The target is large ribosomal subunit protein bL17, from bacteria.

Target sequence: MKHGLKQRKLNRTSSHRLALLKNLSISLIKHETITTTTEKAKELRPFIEKLITKAKSDNLSNRKYILSKLFNNKEACQKLFSEISVQQKDRNGGYTRIIKKGNRFGDFAHTSIIQFVK

Starting nanobody, numbered sequentially along the chain: EVQLVESGGGVVQPGRSLRLSCAASGFTISDNSMHWVRQAPGKGLEWIGYIYVTGLTEYNPSLKSLVTISRDDSTNTLYLQMNSLRAEDTAIYYCAKSSGTIYAPMRPGNAEYWGKGTLVTVSS

This is the structural model for those sequences.
């Protein structure tokens, strides 16, 4: 399989993309709604939803996991455990929605709002 | 009070480089998404690029190889480096501020605050 080519291309952009996902996650936790490209919103959704699922069980292992995914941002981690996961306690996934906004600039990627479901 | 003051414009020869500055006051530049926009004579606003809260940048594909956006958080100043200037780069250059929750290029009309602009004339 072409894992070598995919891994090579992924490695060239993966640290930038991961850093963006972590920062988008921190901002989404802080503001509960953000705007980004549709591609990034779709990439962010599974990333943040895994954190929310883990945050439903407040233990040291899950805190270490979530901190590692949020640049050790203690404020974002605390909000995830104390507010966001509680708001989502009755859901098993589907914690976010993506609202497409489009892009009239033609050559630019389409934009979307990603936010927590209430 | 939010203010954005562009400087560094003027007359330059084709092929030269120019660095524009945008001094920001009334807010912390690193807590916001900042962008550069230009308007050539007789034309509409053209987006140049953004720098996001994280420091990551995105550029208009047609200008990507010619421009670099940076910021200095200690002086609260945004920069636009332009290289290999051409007559078609003659324009008023504006810096603009938008919400720190925006991580995508936006239409110029969606900016919250604008500077007064600085004129760059590329004269052959």
């Amino acid at each position: 399989m072409k894992h070598g080519l995919k891994q090579r291309k992924l490695n060239r952009t993966s640290s930038h993309r991961l850093a963006l996902l972590k920062n988008l996650s921190i901002s989404l936790i802080k503001h509960e709604t953000i705007t980004t490209t549709t591609e990034k919103a779709k990439e962010l959704r599974p990333f943040i939803e895994k954190l929310i699922t883990k945050a439903k069980s407040d233990n040291l292992s899950n805190r270490k996991y979530i901190l590692s995914k949020l640049f050790n941002n203690k404020e974002a981690c605390q909000k995830l455990f104390s507010e966001i996961s509680v708001q989502q306690k009755d859901r098993n996934g589907g914690y976010t929605r993506i609202i497409k906004k489009g892009n009239r600039f033609g050559d630019f990627a389409h934009t979307s709002i990603i936010q927590f479901v209430k | 009070e939010v203010q954005l003051v562009e400087s560094g414009g003027g007359v330059v020869q084709p092929g030269r480089s120019l660095r524009l500055s945008c001094a920001a006051s009334g807010f912390t530049i690193s807590d916001n998404s900042m962008h550069w926009v230009r308007q050539a004579p007789g034309k509409g606003l053209e987006w140049i690029g953004y720098i996001y809260v994280t420091g990551l940048t995105e550029y208009n594909p047609s200008l990507k190889s010619l421009v670099t956006i940076s910021r200095d958080d200690s002086t609260n100043t945004l920069y636009l480096q332009m290289n290999s200037l051409r007559a078609e780069d003659t324009a008023i250059y504006y810096c603009a501020k938008s919400s720190g929750t925006i991580y995508a290029p936006m239409r110029p009309g969606n900016a919250e605050y604008w500077g007064k602009g600085t004129l760059v004339t590329v004269s052959s």

All structures and binding changes here are computed predictions, not measurements.

## Variant 1: Y103→N

Would you expect Y103→N, in the binder's CDR3 loop, to hold the target more firmly than the starting design does?

Result: No, about as firmly in the prediction. Asparagine gives up tyrosine's packing and hydrogen bond with target S27, but keeps the L24 contact and the backbone bonds to T35 and T36. New hydrogen bonds to target T36 and K40 may offset the loss. The start remains the working design.

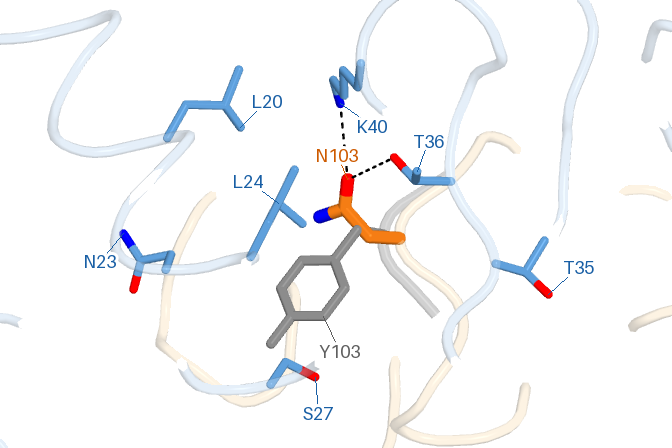
Y103→N near target L24, S27, T36 and K40, with the old side chain gray, the new one orange and target residues blue. Dashes in these pictures mark polar contacts in a single prediction; the text follows the consensus of the predictions, so the two can differ.

## Variant 2: Y103→K

Does Y103→K improve predicted binding, or is it a liability?

Result: It's a liability, and tyrosine stays. The binder cannot be placed reliably, so its contacts are unknown. A flexible, charged chain may be a poor substitute for a ring beside target L24.

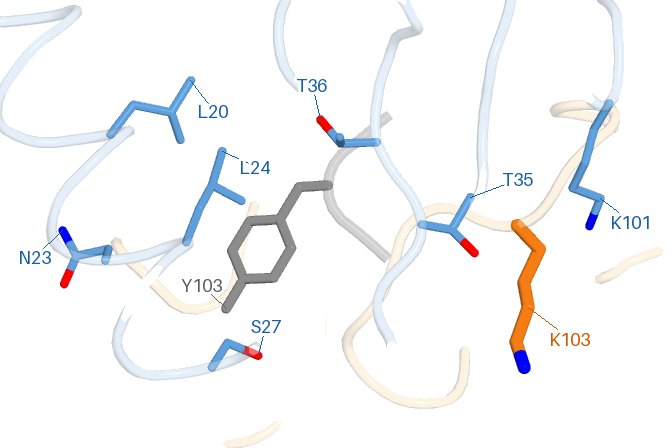
Y103→K laid onto the earlier design's pose, near target L24, S27, T35 and T36.

## Variant 3: G100→P

Does G100→P, in CDR3, hurt or help modelled binding?

Result: It helps, and joins the working design. Both residues only graze target S27, but binder R107 now lies against target F108. Proline restricts the backbone and may settle the loop in a useful shape.

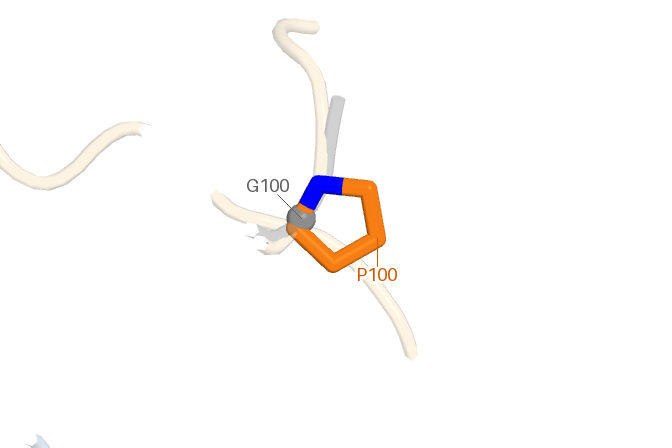
G100→P, with no target residue close enough to be drawn.

## Variant 4: R107→I

Does the CDR3 variant R107→I retain, exceed or fall short of the working design's predicted binding?

Result: It roughly retains it, and arginine stays. Arginine rests on target F108, whereas isoleucine rests on F105. One aromatic partner seems about as useful as the other.

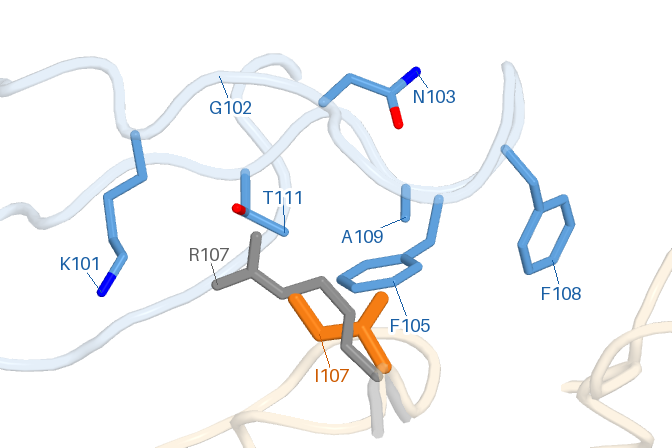
R107→I near target F105 and F108.

## Variant 5: I102→F

What do you think: is the target predicted to be held more firmly with I102→F in CDR3?

Result: Yes, more firmly, and the swap is kept. Isoleucine hardly reaches target T35, while the broader phenylalanine packs against it. Binder Y50 also gains a hydrogen bond to target K40, so the benefit may be partly indirect.

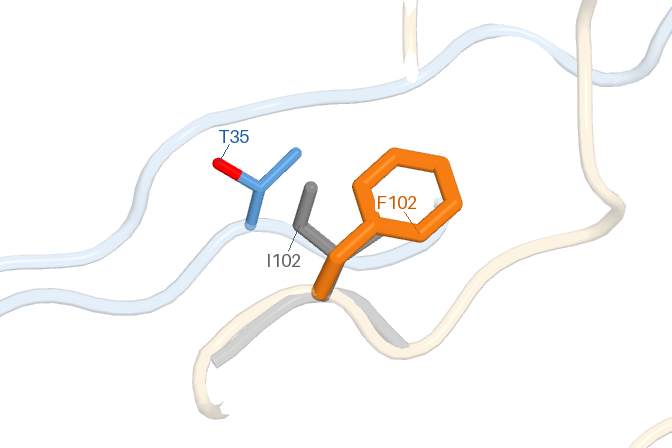
I102→F beside target T35.

## Variant 6: Y103→H

Is Y103→H an improvement or a liability for computed binding?

Result: An improvement, and it is carried forward. Like tyrosine, histidine packs against target L24, S27 and I34, hydrogen-bonds to S27, and bonds through its backbone to T35 and T36. These unchanged contacts don't explain the gain, though the smaller ring may fit more easily.

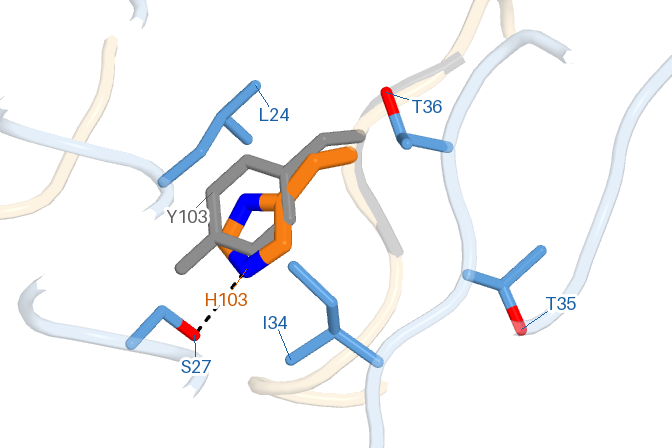
Y103→H among target L24, S27, I34, T35 and T36.

## Variant 7: T101→G

Would you say T101→G, in CDR3, hurts or helps predicted binding?

Result: It helps, and glycine enters the working design. Threonine's packing against target H31 and I34 disappears, while the backbone hydrogen bond to T35 survives. Without a side chain, the loop may lie more comfortably along this target strand.

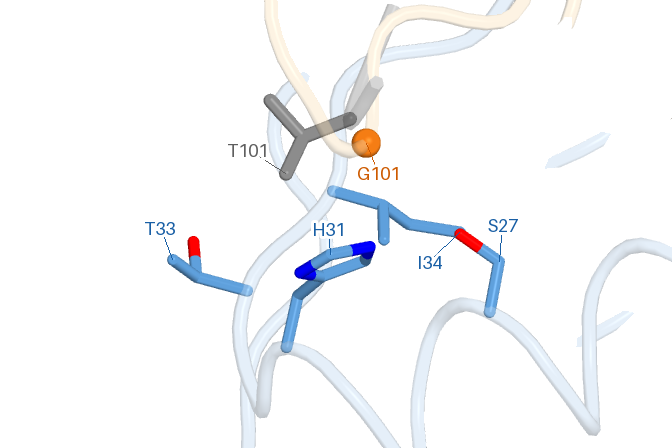
T101→G near target S27, H31, T33 and I34.

## Variant 8: E58→L

With E58→L in CDR2, does modelled binding match, exceed or fall short of the working design's?

Result: It falls short. Glutamate lies against target L20 and forms a salt bridge with K40. Leucine loses both contacts and only brushes target H16, which probably explains the drop.

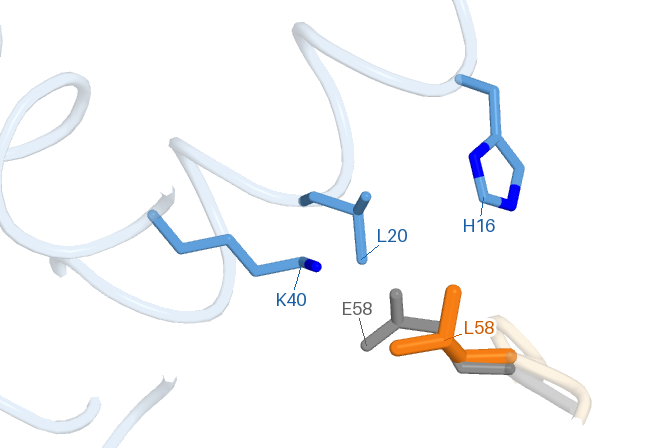
E58→L near target H16, L20 and K40.

## Variant 9: E58→Q

Would you expect E58→Q to grip the target more firmly than the working design does?

Result: No, less firmly in the prediction, so glutamate stays. Glutamine preserves the packing against target L20 but meets K40 with a hydrogen bond instead of a salt bridge. Since the two side chains are nearly the same shape, the negative charge appears to matter.

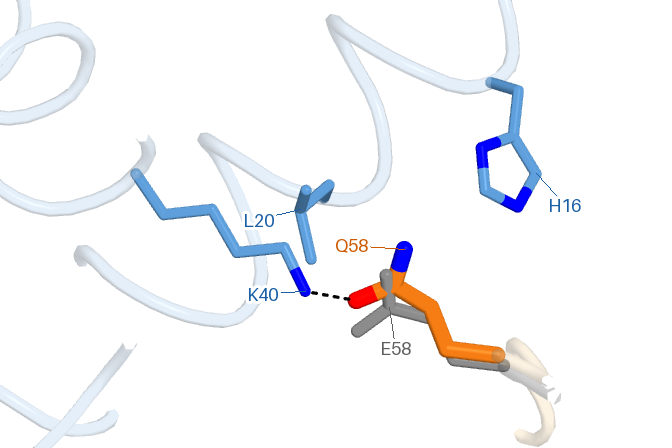
E58→Q near target H16, L20 and K40.

## Variant 10: G101→L

Does G101→L improve predicted binding, or does it count against it?

Result: It counts heavily against it. Leucine keeps the backbone bond to target T35 and adds packing against H31. Elsewhere, binder L56 and P108 pick up target H16 and F105, respectively. Despite these additions, bulk here may strain the loop's fit.

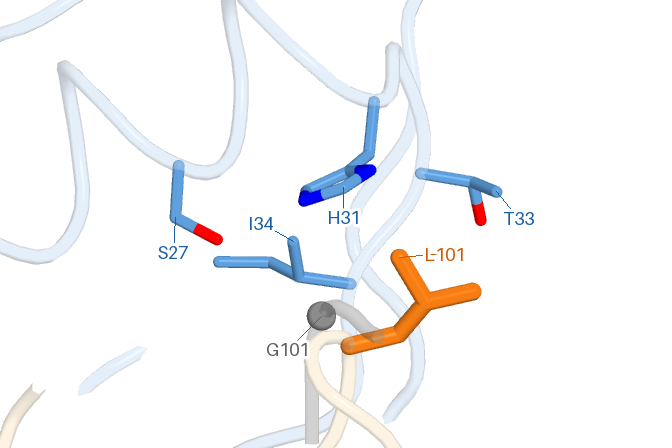
G101→L near target S27, H31, T33 and I34.

## Variant 11: A104→E

Does A104→E, in CDR3, help or hurt computed binding?

Result: It hurts badly. Alanine simply rests against target T36. Glutamate keeps that contact and adds packing against target T111, hydrogen bonds to T35 and T111, and a salt bridge with K101. However, binder F102 loses its packing against target T35, and binder R107 ends up near the like-charged target K101. Accommodating the longer side chain may disturb the loop.

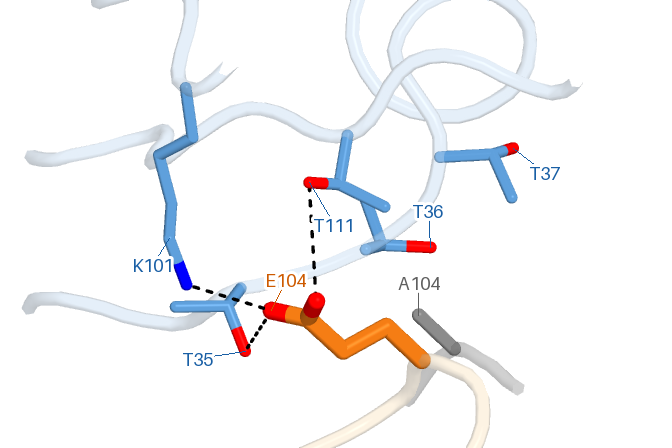
A104→E among target T35, T36, T37, K101 and T111.

## Variant 12: G101→Y

Is G101→Y predicted to retain, exceed or fall short of the working design's binding?

Result: It falls far short, and glycine stays. Tyrosine keeps the backbone bond to target T35 and reaches H31 and I34, as threonine does, while binder L56 gains target H16. Threonine, leucine and tyrosine all touch more of the target yet trail glycine, suggesting that small size or backbone freedom matters more here.

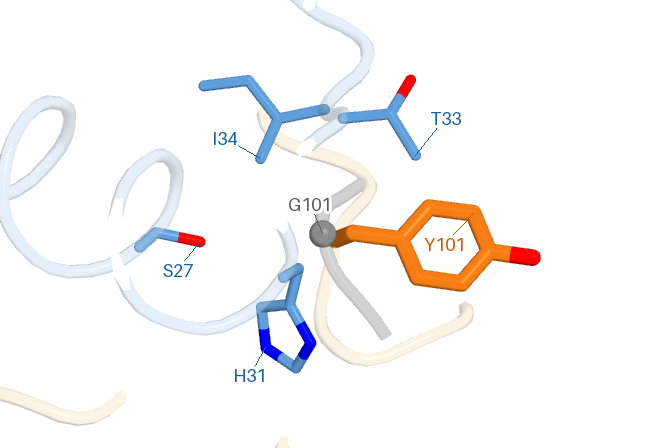
G101→Y near target S27, H31, T33 and I34.

## Variant 13: H103→I

What is your guess: does H103→I give a firmer predicted hold on the target?

Result: No, a far weaker one. Isoleucine keeps the contact with target L24 and the backbone bonds to T35 and T36, but loses S27 and I34. Its branched, nonpolar side chain cannot supply histidine's hydrogen bond and may fit less well than a flat ring.

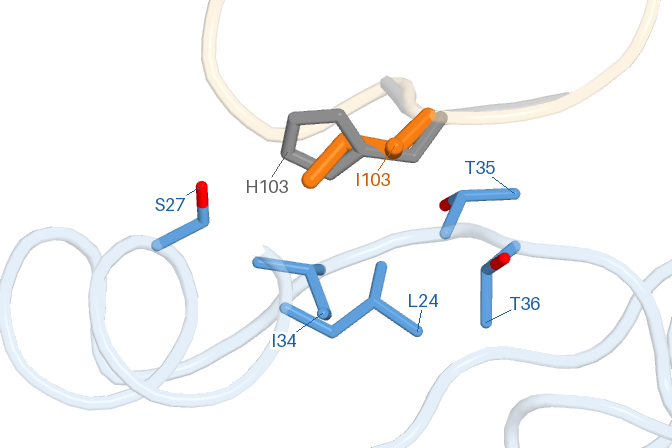
H103→I among target L24, S27, I34, T35 and T36.

## Variant 14: H103→Q

Does H103→Q improve modelled binding, or is it a liability?

Result: It's a serious liability. Glutamine also holds on to target L24 and the backbone bonds while losing S27 and I34. Polarity alone apparently cannot replace histidine's shape.

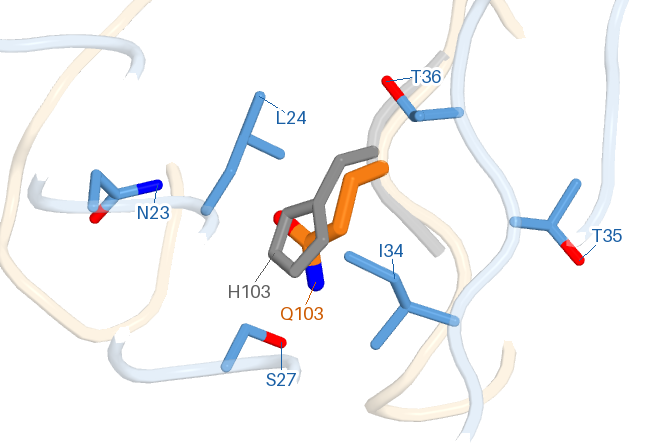
H103→Q among target N23, L24, S27, I34, T35 and T36.

## Variant 15: A104→Q

Would you say A104→Q hurts or helps predicted binding?

Result: It hurts greatly, and alanine stays. Glutamine keeps the contact with target T36 and adds packing and a hydrogen bond with T111, while binder P105 meets target F108. These gains don't explain the drop. Since neutral glutamine and charged glutamate both fare poorly, size is the likelier cause.

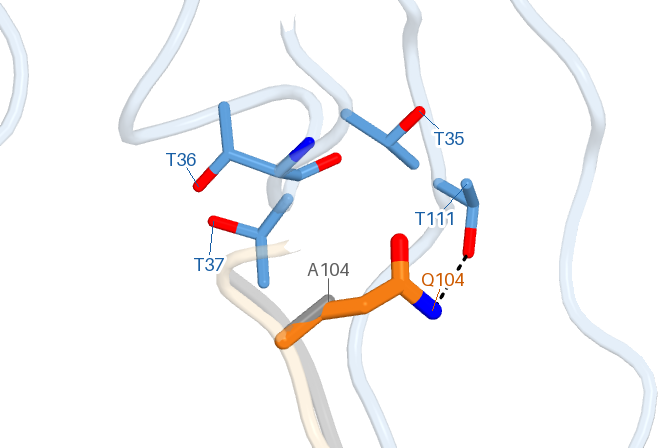
A104→Q among target T35, T36, T37 and T111.

## Variant 16: H103→S

Does H103→S keep, exceed or fall short of the working design's computed binding?

Result: It falls far short, and histidine stays. No dependable binding arrangement emerges to inspect. Serine is presumably too short to span target L24, S27 and I34 as histidine does.

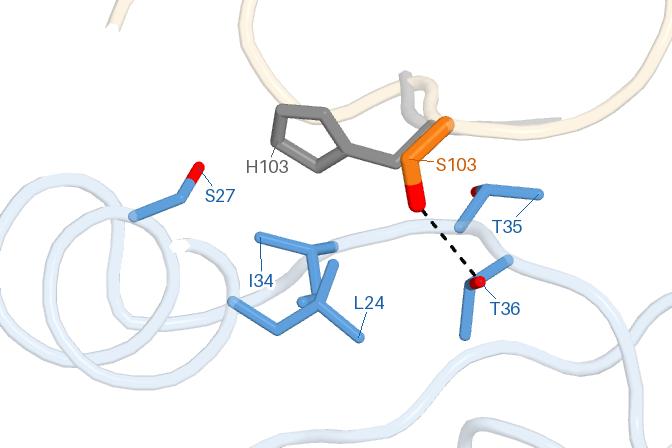
H103→S laid onto the earlier design's pose, near target L24, S27, I34, T35 and T36.

## What the target wants

The best design overall combines G100→P, T101→G, I102→F and Y103→H. Its interface is confidently modelled, and its predicted binding is far better than the start's.

Final sequence: EVQLVESGGGVVQPGRSLRLSCAASGFTISDNSMHWVRQAPGKGLEWIGYIYVTGLTEYNPSLKSLVTISRDDSTNTLYLQMNSLRAEDTAIYYCAKSSPGFHAPMRPGNAEYWGKGTLVTVSS

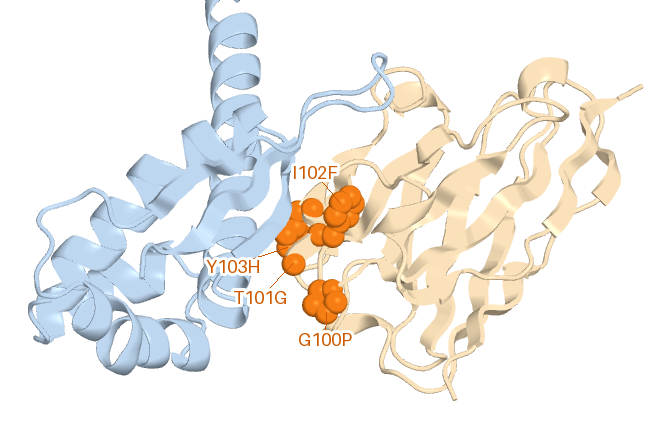
The final complex, with the target pale blue, the binder pale orange and side chains that differ from the start as orange spheres.

The predictions favor a CDR3 whose backbone, at positions 101 and 103, hydrogen-bonds to the target strand at T35 and T36. Among the residues tried, they prefer proline at binder position 100, glycine at 101, aromatic phenylalanine at 102 and small alanine at 104. At 103 they favor histidine, a compact polar ring that reaches target L24, S27 and I34. Binder position 107 accepts arginine or isoleucine against the target's loop phenylalanines.

In CDR2, they favor a negative charge at 58, paired with target K40. Binder Y52, T54 and L56 cover the target helix around A19, L20 and N23, though no swap tests them.

The changes to avoid, by these predictions, are bulk at binder positions 101 and 104, loss of the charge at 58, and lysine, isoleucine, glutamine or serine at 103. Extra contacts alone are a poor guide, since several variants that add them have much weaker predicted binding.